Client: The target is an HTH LytTR-type domain-containing protein from a Flavobacteriales bacterium: MPEQANKLEQKPQAMRTDTNGGNKERILIKANYQLVPVNLDEILFIKALSDYVIIKTTTGKYITLSTMKDMVSSLPENVFVRSHRSFIVNLDKVSAVKGSTIEIRDSEMRFSVPIGRAYKKDFKASLNAA

The starting antibody Fv, numbered sequentially along each chain, is: VH: EVQLVESGGGLVQPGGSLRLSCAASGFTSSDIAIHWVRQAPGKGLEWVAYIAESENMIYYADSVKGRFTISADTSKNTAYLQMNSLRAEDTAVYYCARRRDSDKKSDTGLAYWGQGTLVTVSS VL: DIQMTQSPSSLSASVGDRVTITCRASQSIVPFLAWYQQKPGKAPKLLIYSASTLQSGVPSRFSGSRSGTDFTLTISSLQPEDFATYYCQQGLDYPWTFGQGTKVEIK

Predicted complex (target, then binder):
């Protein structure tokens, strides 16, 4: 086993940020052998690709090994809703819905996220309730 | 057995329009999930657009947004690329391509390619 | 957009040589990288997907590997039919992007 890998696990200390709820919600994800806190209000949408989940945020993206089922269960149900077998959307970030396409806008960036046929009824209901 | 055949290329003036077709055969699924990739003479490959009809997914390269429209007709197993406001830099061989349908590893490699159709935009 | 930087742009080699081609992604693409072979006048042919998985029907002399954002295509013993241009491609995010290509020529 490489000694450098063991030293990194023993040496590095994450910035101590105490956020287990309260006014600003976060999730901890594992990326590149590090636990990274991600603010929920920065998440735009989440996409599945193979065994990975890609979390797109206002500041970039995080890629982690997870299932969509596990990801959706770790997030507030009223805010993060599955729109497609491969997508979870932050309802607070939706700017428009046109047919089966969700538009998400963050500053100058625009993203198109699909609504799957099996998800259309429940997604529309969630959007109306928000 | 899976075949992709492009058609509709030709010579067109700048500002003109052309519609490319990608006819698919030899697969059992009625789903259309087609990429267009182009290659200017003597140059590399450039991804252009993608449609996955059953997944309600359509994406474009920035260089073609607003000018090109990708569509599909599942009854004909055919995807289309409507190209409007054509420019000299759109001159290329246009390939249609698709991923393996049966690969559960969700690869992003394009396993099937047509032979290409040439679009020349010149006055 | 994710940039793919491929090197070298060309190389000359003899039949039997070990050939390596590298591709660097501007950000993590995890294993979502493919390698293609293209001969003049022909469509590209998929060689490797998911960084290291050999496409069906591709000879075992082709292999791919990944180290972080660096990817390598290796031809262990170059054959006459391997003289072609090779491209890498990332498929993590749209737009999908290709490297600029590597032309492999006979010495």
């Amino acid at each position: 086993m490489p000694e450098q890998a063991n030293k990194l696990e023993q040496k590095p200390q994450a910035m101590r940020t105490d956020t287990n709820g309260g006014n600003k919600e976060r999730i901890l994800i594992k990326a590149n052998y590090q636990l990274v806190p991600v603010n929920l209000d920065e998440i735009l949408f989440i996409k599945a690709l193979s065994d990975y989940v890609i979390i797109k945020t206002t500041t970039g993206k995080y890629i982690t090994l997870s299932t969509m089922k596990d990801m959706v269960s770790s997030l507030p149900e009223n805010v993060f809703v599955r729109s497609h077998r491969s997508f979870i959307v932050n309802l607070d970030k939706v700017s428009a819905v046109k047919g089966s396409t969700i538009e998400i806008r963050d500053s100058e960036m625009r993203f198109s996220v699909p609504i799957g046929r099996a998800y259309k009824k429940d997604f529309k209901a969630s959007l109306n309730a928000a | 057995e899976v075949q992709l055949v492009e058609s509709g290329g030709g010579l067109v003036q700048p500002g003109g329009s052309l519609r490319l077709s990608c006819a698919a055969s030899g697969f059992t699924s009625s789903d259309i999930a087609i990429h267009w990739v182009r290659q200017a003479p003597g140059k590399g490959l450039e991804w252009v657009a993608y449609i996955a009809e059953s997944e309600n997914m359509i994406y474009y390269a920035d260089s073609v947004k607003g000018r090109f429209t990708i569509s599909a007709d599942t009854s004909k197993n055919t995807a289309y690329l409507q190209m409007n406001s054509l420019r000299a830099e759109d001159t290329a061989v246009y390939y249609c391509a698709r991923r393996r349908d049966s690969d559960k590893k969700s690869d992003t490699g394009l396993a099937y390619w047509g032979q290409g159709t040439l679009v020349t935009v010149s006055s | 957009d994710i940039q793919m930087t491929q090197s070298p742009s060309s190389l000359s080699a003899s039949v039997g040589d070990r050939v390596t081609i590298t591709c660097r992604a501007s950000q993590s693409i995890v294993p979502f990288l493919a390698w293609y072979q293209q001969k003049p006048g022909k469509a590209p042919k998929l060689l490797i997907y998911s960084a290291s998985t050999l496409q069906s029907g591709v000879p075992s002399r082709f292999s791919g590997s990944r180290s972080g954002t660096d990817f390598t295509l290796t031809i262990s013993s170059l054959q006459p039919e391997d003289f072609a241009t090779y491209y890498c491609q990332q498929g993590l995010d749209y737009p999908w992007t290709f490297g600029q290509g590597t032309k492999v020529e006979i010495k």

Consultant: All the structures and binding outcomes here are computed predictions rather than measurements.

Client: What happens in the first round, with light-chain F32→A?

Consultant: Predicted binding is much weaker. In the starting design, this CDR-L1 ring rests against target L49, S50 and Y52. The variant cannot be placed reliably on the target, probably because alanine's methyl group leaves that largely hydrophobic patch uncovered.

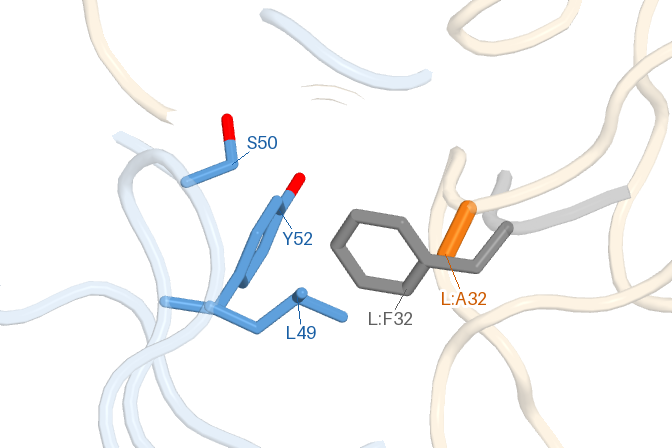
Light-chain F32→A beside target L49, S50 and Y52, with the old side chain gray, the new one orange and target residues blue. The close-ups each come from a single predicted structure, whose polar contacts are dashed; the text counts only contacts that most of the models share.

Client: What about heavy-chain E53→W, S54→Y and E55→N together?

Consultant: That is a far poorer predicted binder. In CDR-H2, E53 and S54 make backbone hydrogen bonds to target R117, while E55 hydrogen-bonds to target H84 and forms a salt bridge with R85. No dependable binding position emerges for the variant. Losing two acids and adding two large rings may suit this basic surface badly, but the effects cannot be separated.

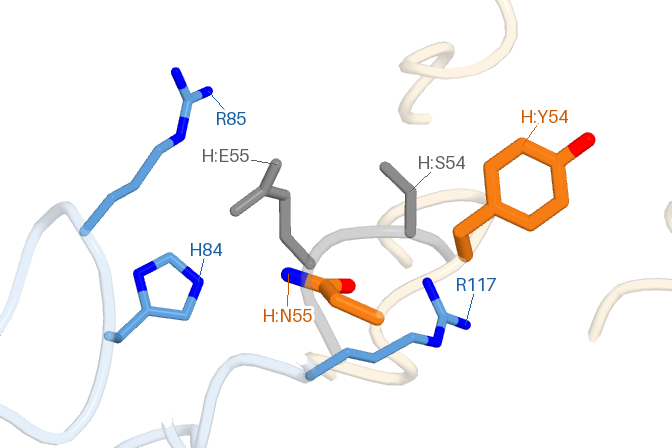
Heavy-chain E55→N and S54→Y near target H84, R85 and R117, overlaid on the earlier pose.

Client: And heavy-chain E55→Y and S106→R with light-chain L92→P?

Consultant: Predicted binding is greatly reduced. Tyrosine cannot reproduce E55's salt bridge, arginine is much larger than the CDR-H3 serine touching target S50, and proline constrains CDR-L3 where leucine meets target L49 and I54. Any of these could matter, and the modelled complex is too uncertain to say which.

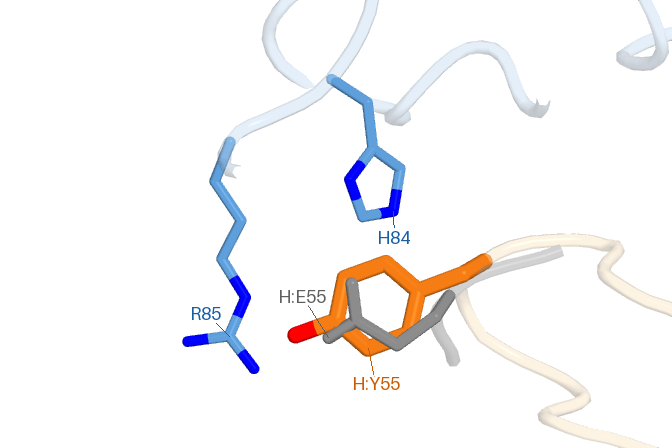
Heavy-chain E55→Y near target H84 and R85, overlaid on the earlier pose.

Client: How does heavy-chain N56→K fare alone?

Consultant: Its predicted binding is far weaker. This CDR-H2 asparagine sits against target S100 and hydrogen-bonds to the backbone of target I115. Lysine's contacts are unresolved, but it plausibly overshoots that short link and brings a positive charge near target R117.

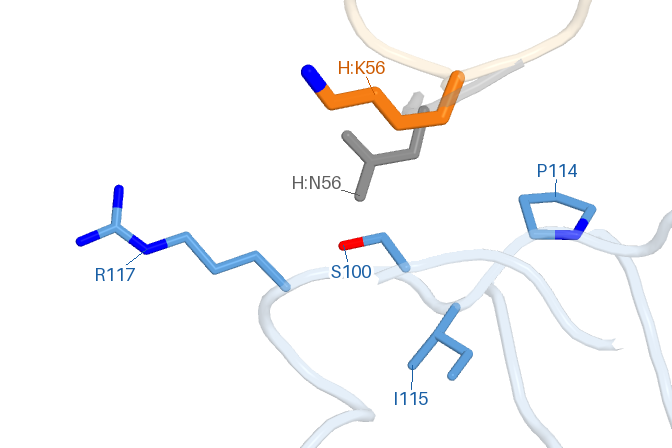
Heavy-chain N56→K with target S100, P114, I115 and R117.

Client: What does light-chain D93→E do?

Consultant: Predicted binding is improved, making this the current lead. The CDR-L3 aspartate has no lasting contact with the target, whereas glutamate just grazes target K47. A longer acid may reach the local lysines more easily, though so faint a contact explains little.

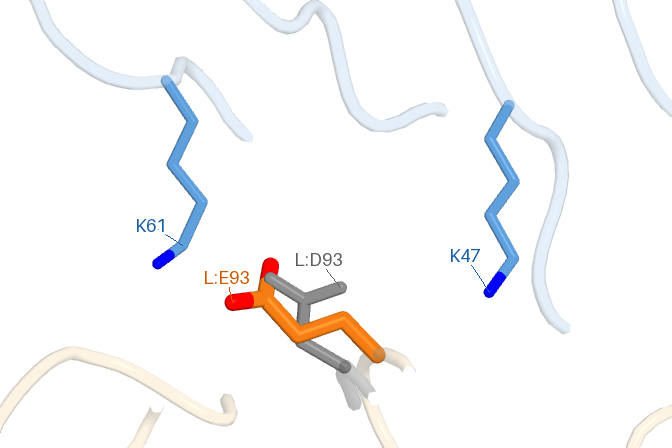
Light-chain D93→E with target K47 and K61.

Client: With E93 in place, what about light-chain V30→F?

Consultant: It is a better predicted binder and becomes the current lead. In CDR-L1, valine touches target Y52 and I63; phenylalanine spreads across target I54, K61, Y62 and I63. The larger ring probably buries more of the nonpolar face of these strands.

Other contacts shift too. Light-chain P31 and F32 leave target Y52, and F32 picks up target I63. Heavy-chain N56 gains a hydrogen bond to target R117, and heavy-chain T108 meets target L49.

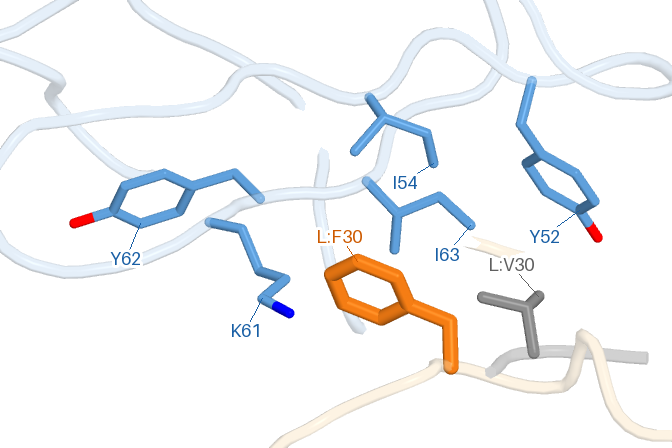
Light-chain V30→F with target Y52, I54, K61, Y62 and I63.

Client: How about heavy-chain A52→R?

Consultant: Predicted binding is sharply reduced. The CDR-H2 alanine makes no persistent target contact, but arginine reaches close to target R85, where the two positive charges probably repel. Elsewhere, the salt bridge that light-chain E93 makes with target K56 in the current lead disappears.

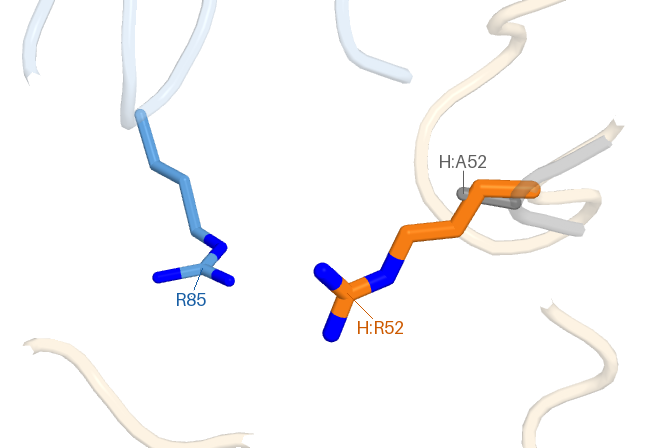
Heavy-chain A52→R with target R85.

Client: What if heavy-chain A52→R comes with light-chain P31→D and L92→I?

Consultant: The combination is a much poorer predicted binder, with no settled position on the target. In the current lead, P31 only brushes target I63, while L92 lies against target I54 and K61 and makes a backbone hydrogen bond to target K47. A52→R could account for the loss by itself, so this says little about the other two.

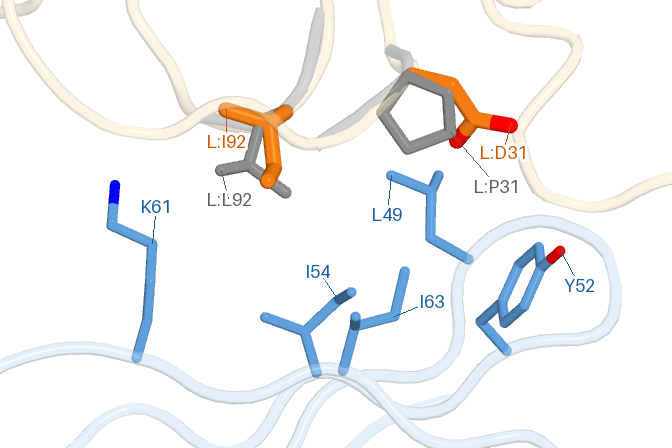
Light-chain L92→I and P31→D near target L49, Y52, I54, K61 and I63, overlaid on the earlier pose.

Client: And heavy-chain D103→S?

Consultant: Predicted binding is weaker. Neither side chain at this CDR-H3 position keeps in touch with the target, so contacts don't explain the result. An effect on loop shape or overall charge is possible.

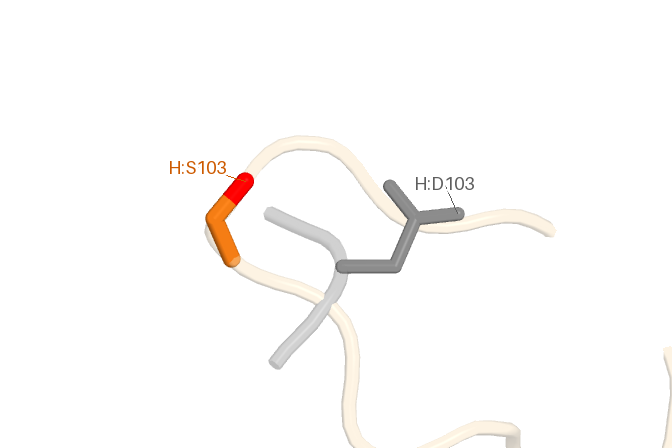
Heavy-chain D103→S, with no target residue close enough to draw.

Client: What comes of heavy-chain R99→Q and K104→D with light-chain L92→I?

Consultant: Predicted binding is much weaker, and the variant's placement is unreliable. Neither CDR-H3 residue consistently touches the target in the current lead, so lost contacts there are no explanation. Removing two positive charges and adding a negative one might reshape the loop, while isoleucine might alter the fit against target I54 and K61. This round cannot distinguish them.

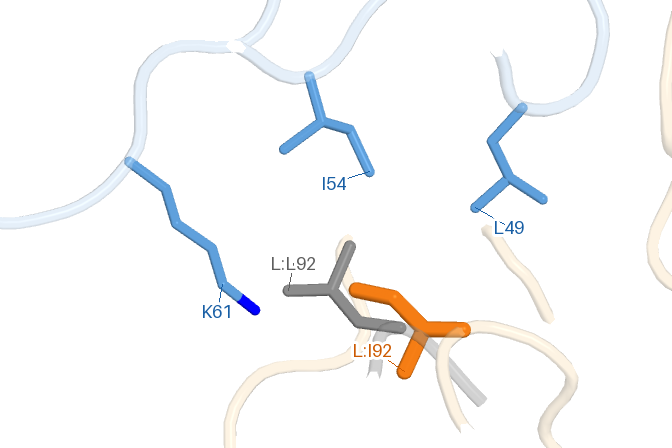
Light-chain L92→I with target L49, I54 and K61.

Client: How does light-chain F32→L do?

Consultant: It is a far poorer predicted binder. F32 now contacts target L49, S50, I54 and I63, and leucine yields no trustworthy arrangement of the complex. Taken with the alanine result, this suggests that the site needs the ring's broad, flat shape as well as its hydrophobicity.

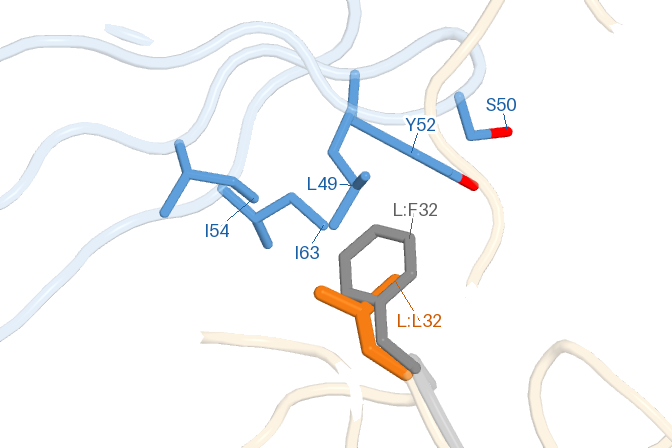
Light-chain F32→L near target L49, S50, Y52, I54 and I63, overlaid on the earlier pose.

Client: What about heavy-chain E55→I with light-chain F30→L and F32→V?

Consultant: Predicted binding is greatly reduced. Isoleucine has no acidic group to offer target H84 and R85, and both rings over the patch around target I54 and I63 give way to smaller side chains. The new contacts cannot be read with confidence, and no one substitution can be singled out.

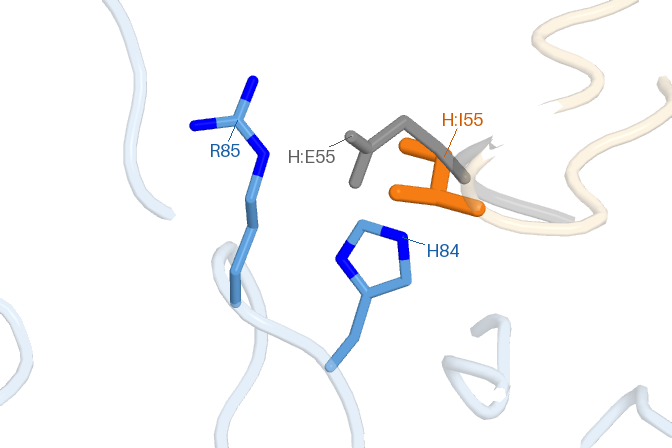
Heavy-chain E55→I near target H84 and R85, overlaid on the earlier pose.

Client: And heavy-chain E53→N, M57→Y and D107→Y?

Consultant: Here predicted binding is far weaker. In the current lead, E53 has a salt bridge as well as a backbone hydrogen bond to target R117, M57 leans on target P114, and D107 has no regular target partner. The variant's position is uncertain. The lost charge pair or either bulky tyrosine could be responsible.

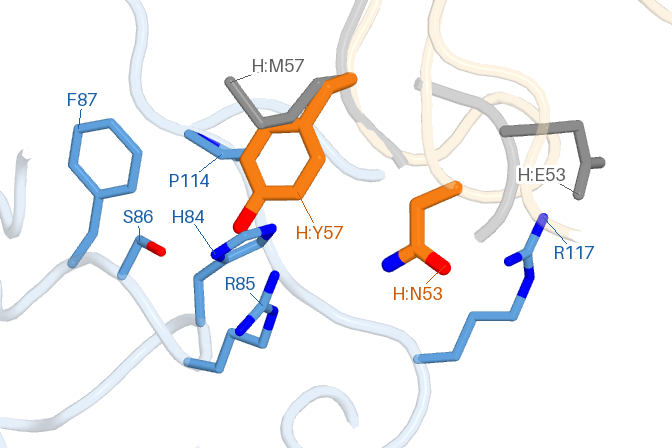
Heavy-chain M57→Y and E53→N near target H84, R85, S86, F87, P114 and R117, overlaid on the earlier pose.

Client: What does heavy-chain E55→N do on its own?

Consultant: It gives a much poorer predicted binder, with no well-defined complex. Asparagine can still form hydrogen bonds, but it is shorter and neutral, so it probably cannot replace glutamate's hold on target H84 and R85. This substitution could also suffice to explain the second round, and the tyrosine and isoleucine variants lack the same charge.

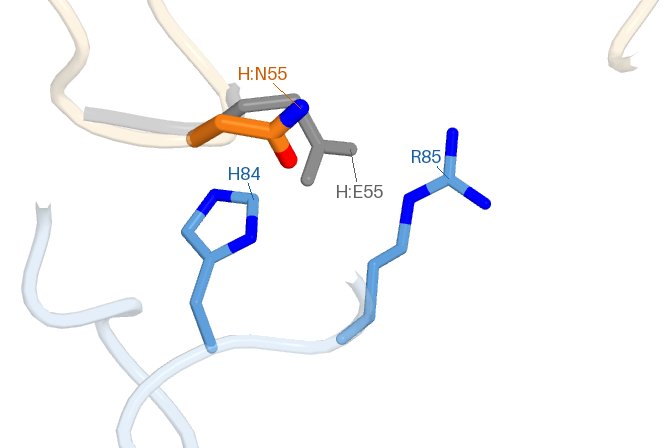
Heavy-chain E55→N near target H84 and R85, overlaid on the earlier pose.

Client: How about heavy-chain E53→R with light-chain F32→Y and L92→Y?

Consultant: Predicted binding is heavily reduced. Arginine replaces the acid paired with target R117, inviting repulsion. The tyrosines add a hydroxyl at position 32 and bulk at position 92, both beside target I54. Without a credible placement for the variant, these remain possible causes only.

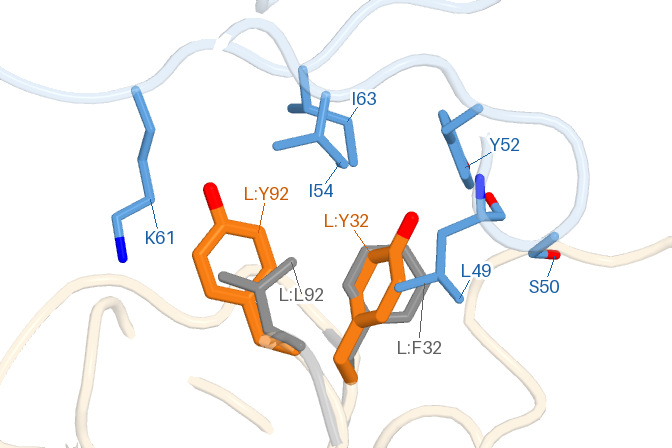
Light-chain L92→Y and F32→Y near target L49, S50, Y52, I54, K61 and I63, overlaid on the earlier pose.

Client: What happens with heavy-chain R99→Q plus light-chain P31→D and L92→I?

Consultant: Predicted binding is stronger, and all three enter the current lead. I92 keeps leucine's backbone hydrogen bond to target K47 and its contacts with target I54 and K61, and adds target L49. D31 gives up proline's faint touch on target I63, and position 99 still has no sustained target contact.

Fuller hydrophobic packing may help, as may a more negative binder facing a basic site, but no substitution is isolated. The result points to heavy-chain A52→R and K104→D as the likely liabilities in the earlier combinations, although K104→D is never tried alone.

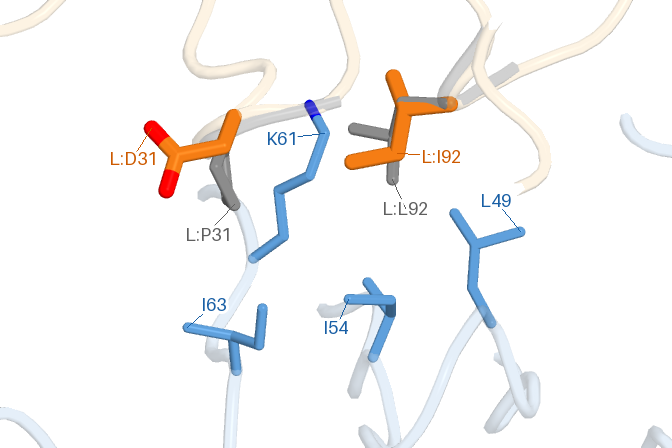
Light-chain L92→I and P31→D with target L49, I54, K61 and I63.

Client: And heavy-chain M57→F?

Consultant: This is a far poorer predicted binder. Methionine lies against target P114, and with phenylalanine the antibody finds no convincing position. A flexible chain may fit where a rigid ring cannot, which would also be consistent with the earlier variant carrying tyrosine here.

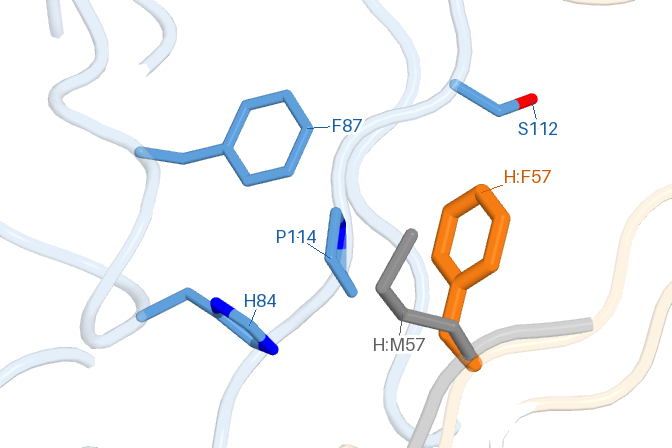
Heavy-chain M57→F near target H84, F87, S112 and P114, overlaid on the earlier pose.

Client: Which design is best overall?

Consultant: The one carrying heavy-chain R99→Q and light-chain V30→F, P31→D, L92→I and D93→E. Its predicted binding is much stronger than the starting design's, and its modelled interface is moderately confident.

Its sequence is: VH: EVQLVESGGGLVQPGGSLRLSCAASGFTSSDIAIHWVRQAPGKGLEWVAYIAESENMIYYADSVKGRFTISADTSKNTAYLQMNSLRAEDTAVYYCARQRDSDKKSDTGLAYWGQGTLVTVSS VL: DIQMTQSPSSLSASVGDRVTITCRASQSIFDFLAWYQQKPGKAPKLLIYSASTLQSGVPSRFSGSRSGTDFTLTISSLQPEDFATYYCQQGIEYPWTFGQGTKVEIK

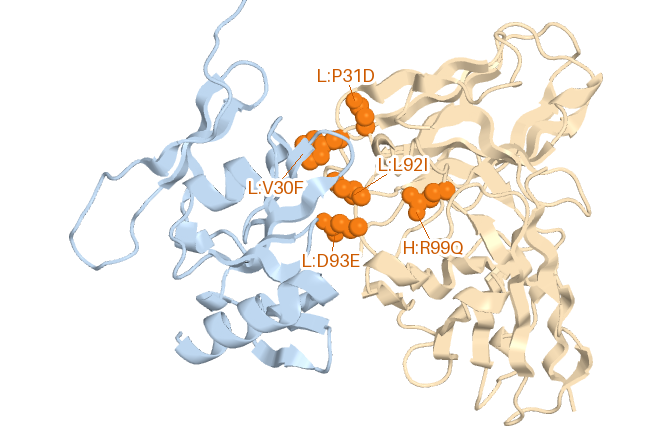
The whole final complex, with the target pale blue, the binder pale orange and side chains that differ from the start as orange spheres.

Client: So what does this target want from a binder?

Consultant: The predictions favor complementing two patches. At the basic one, heavy-chain E53 and E55 pair with target R117 and R85, with the clearest evidence for glutamate at 55. Heavy-chain S54 adds a backbone hydrogen bond to target R117, compact, polar N56 bonds to target S100 and the I115 backbone, and flexible M57 covers target P114.

At the hydrophobic patch around target L49, I54 and I63, they favor phenylalanines at light-chain 30 and 32 and a branched aliphatic side chain at 92. Light-chain E93 supplies a long acid for target K56 and K61 at the rim.

They disfavor positive charges at heavy-chain 52 and 56, removing the acid at heavy-chain 55, a ring at heavy-chain 57 and smaller side chains at light-chain 32. They also favor keeping heavy-chain D103, even though it has no lasting contact with the target.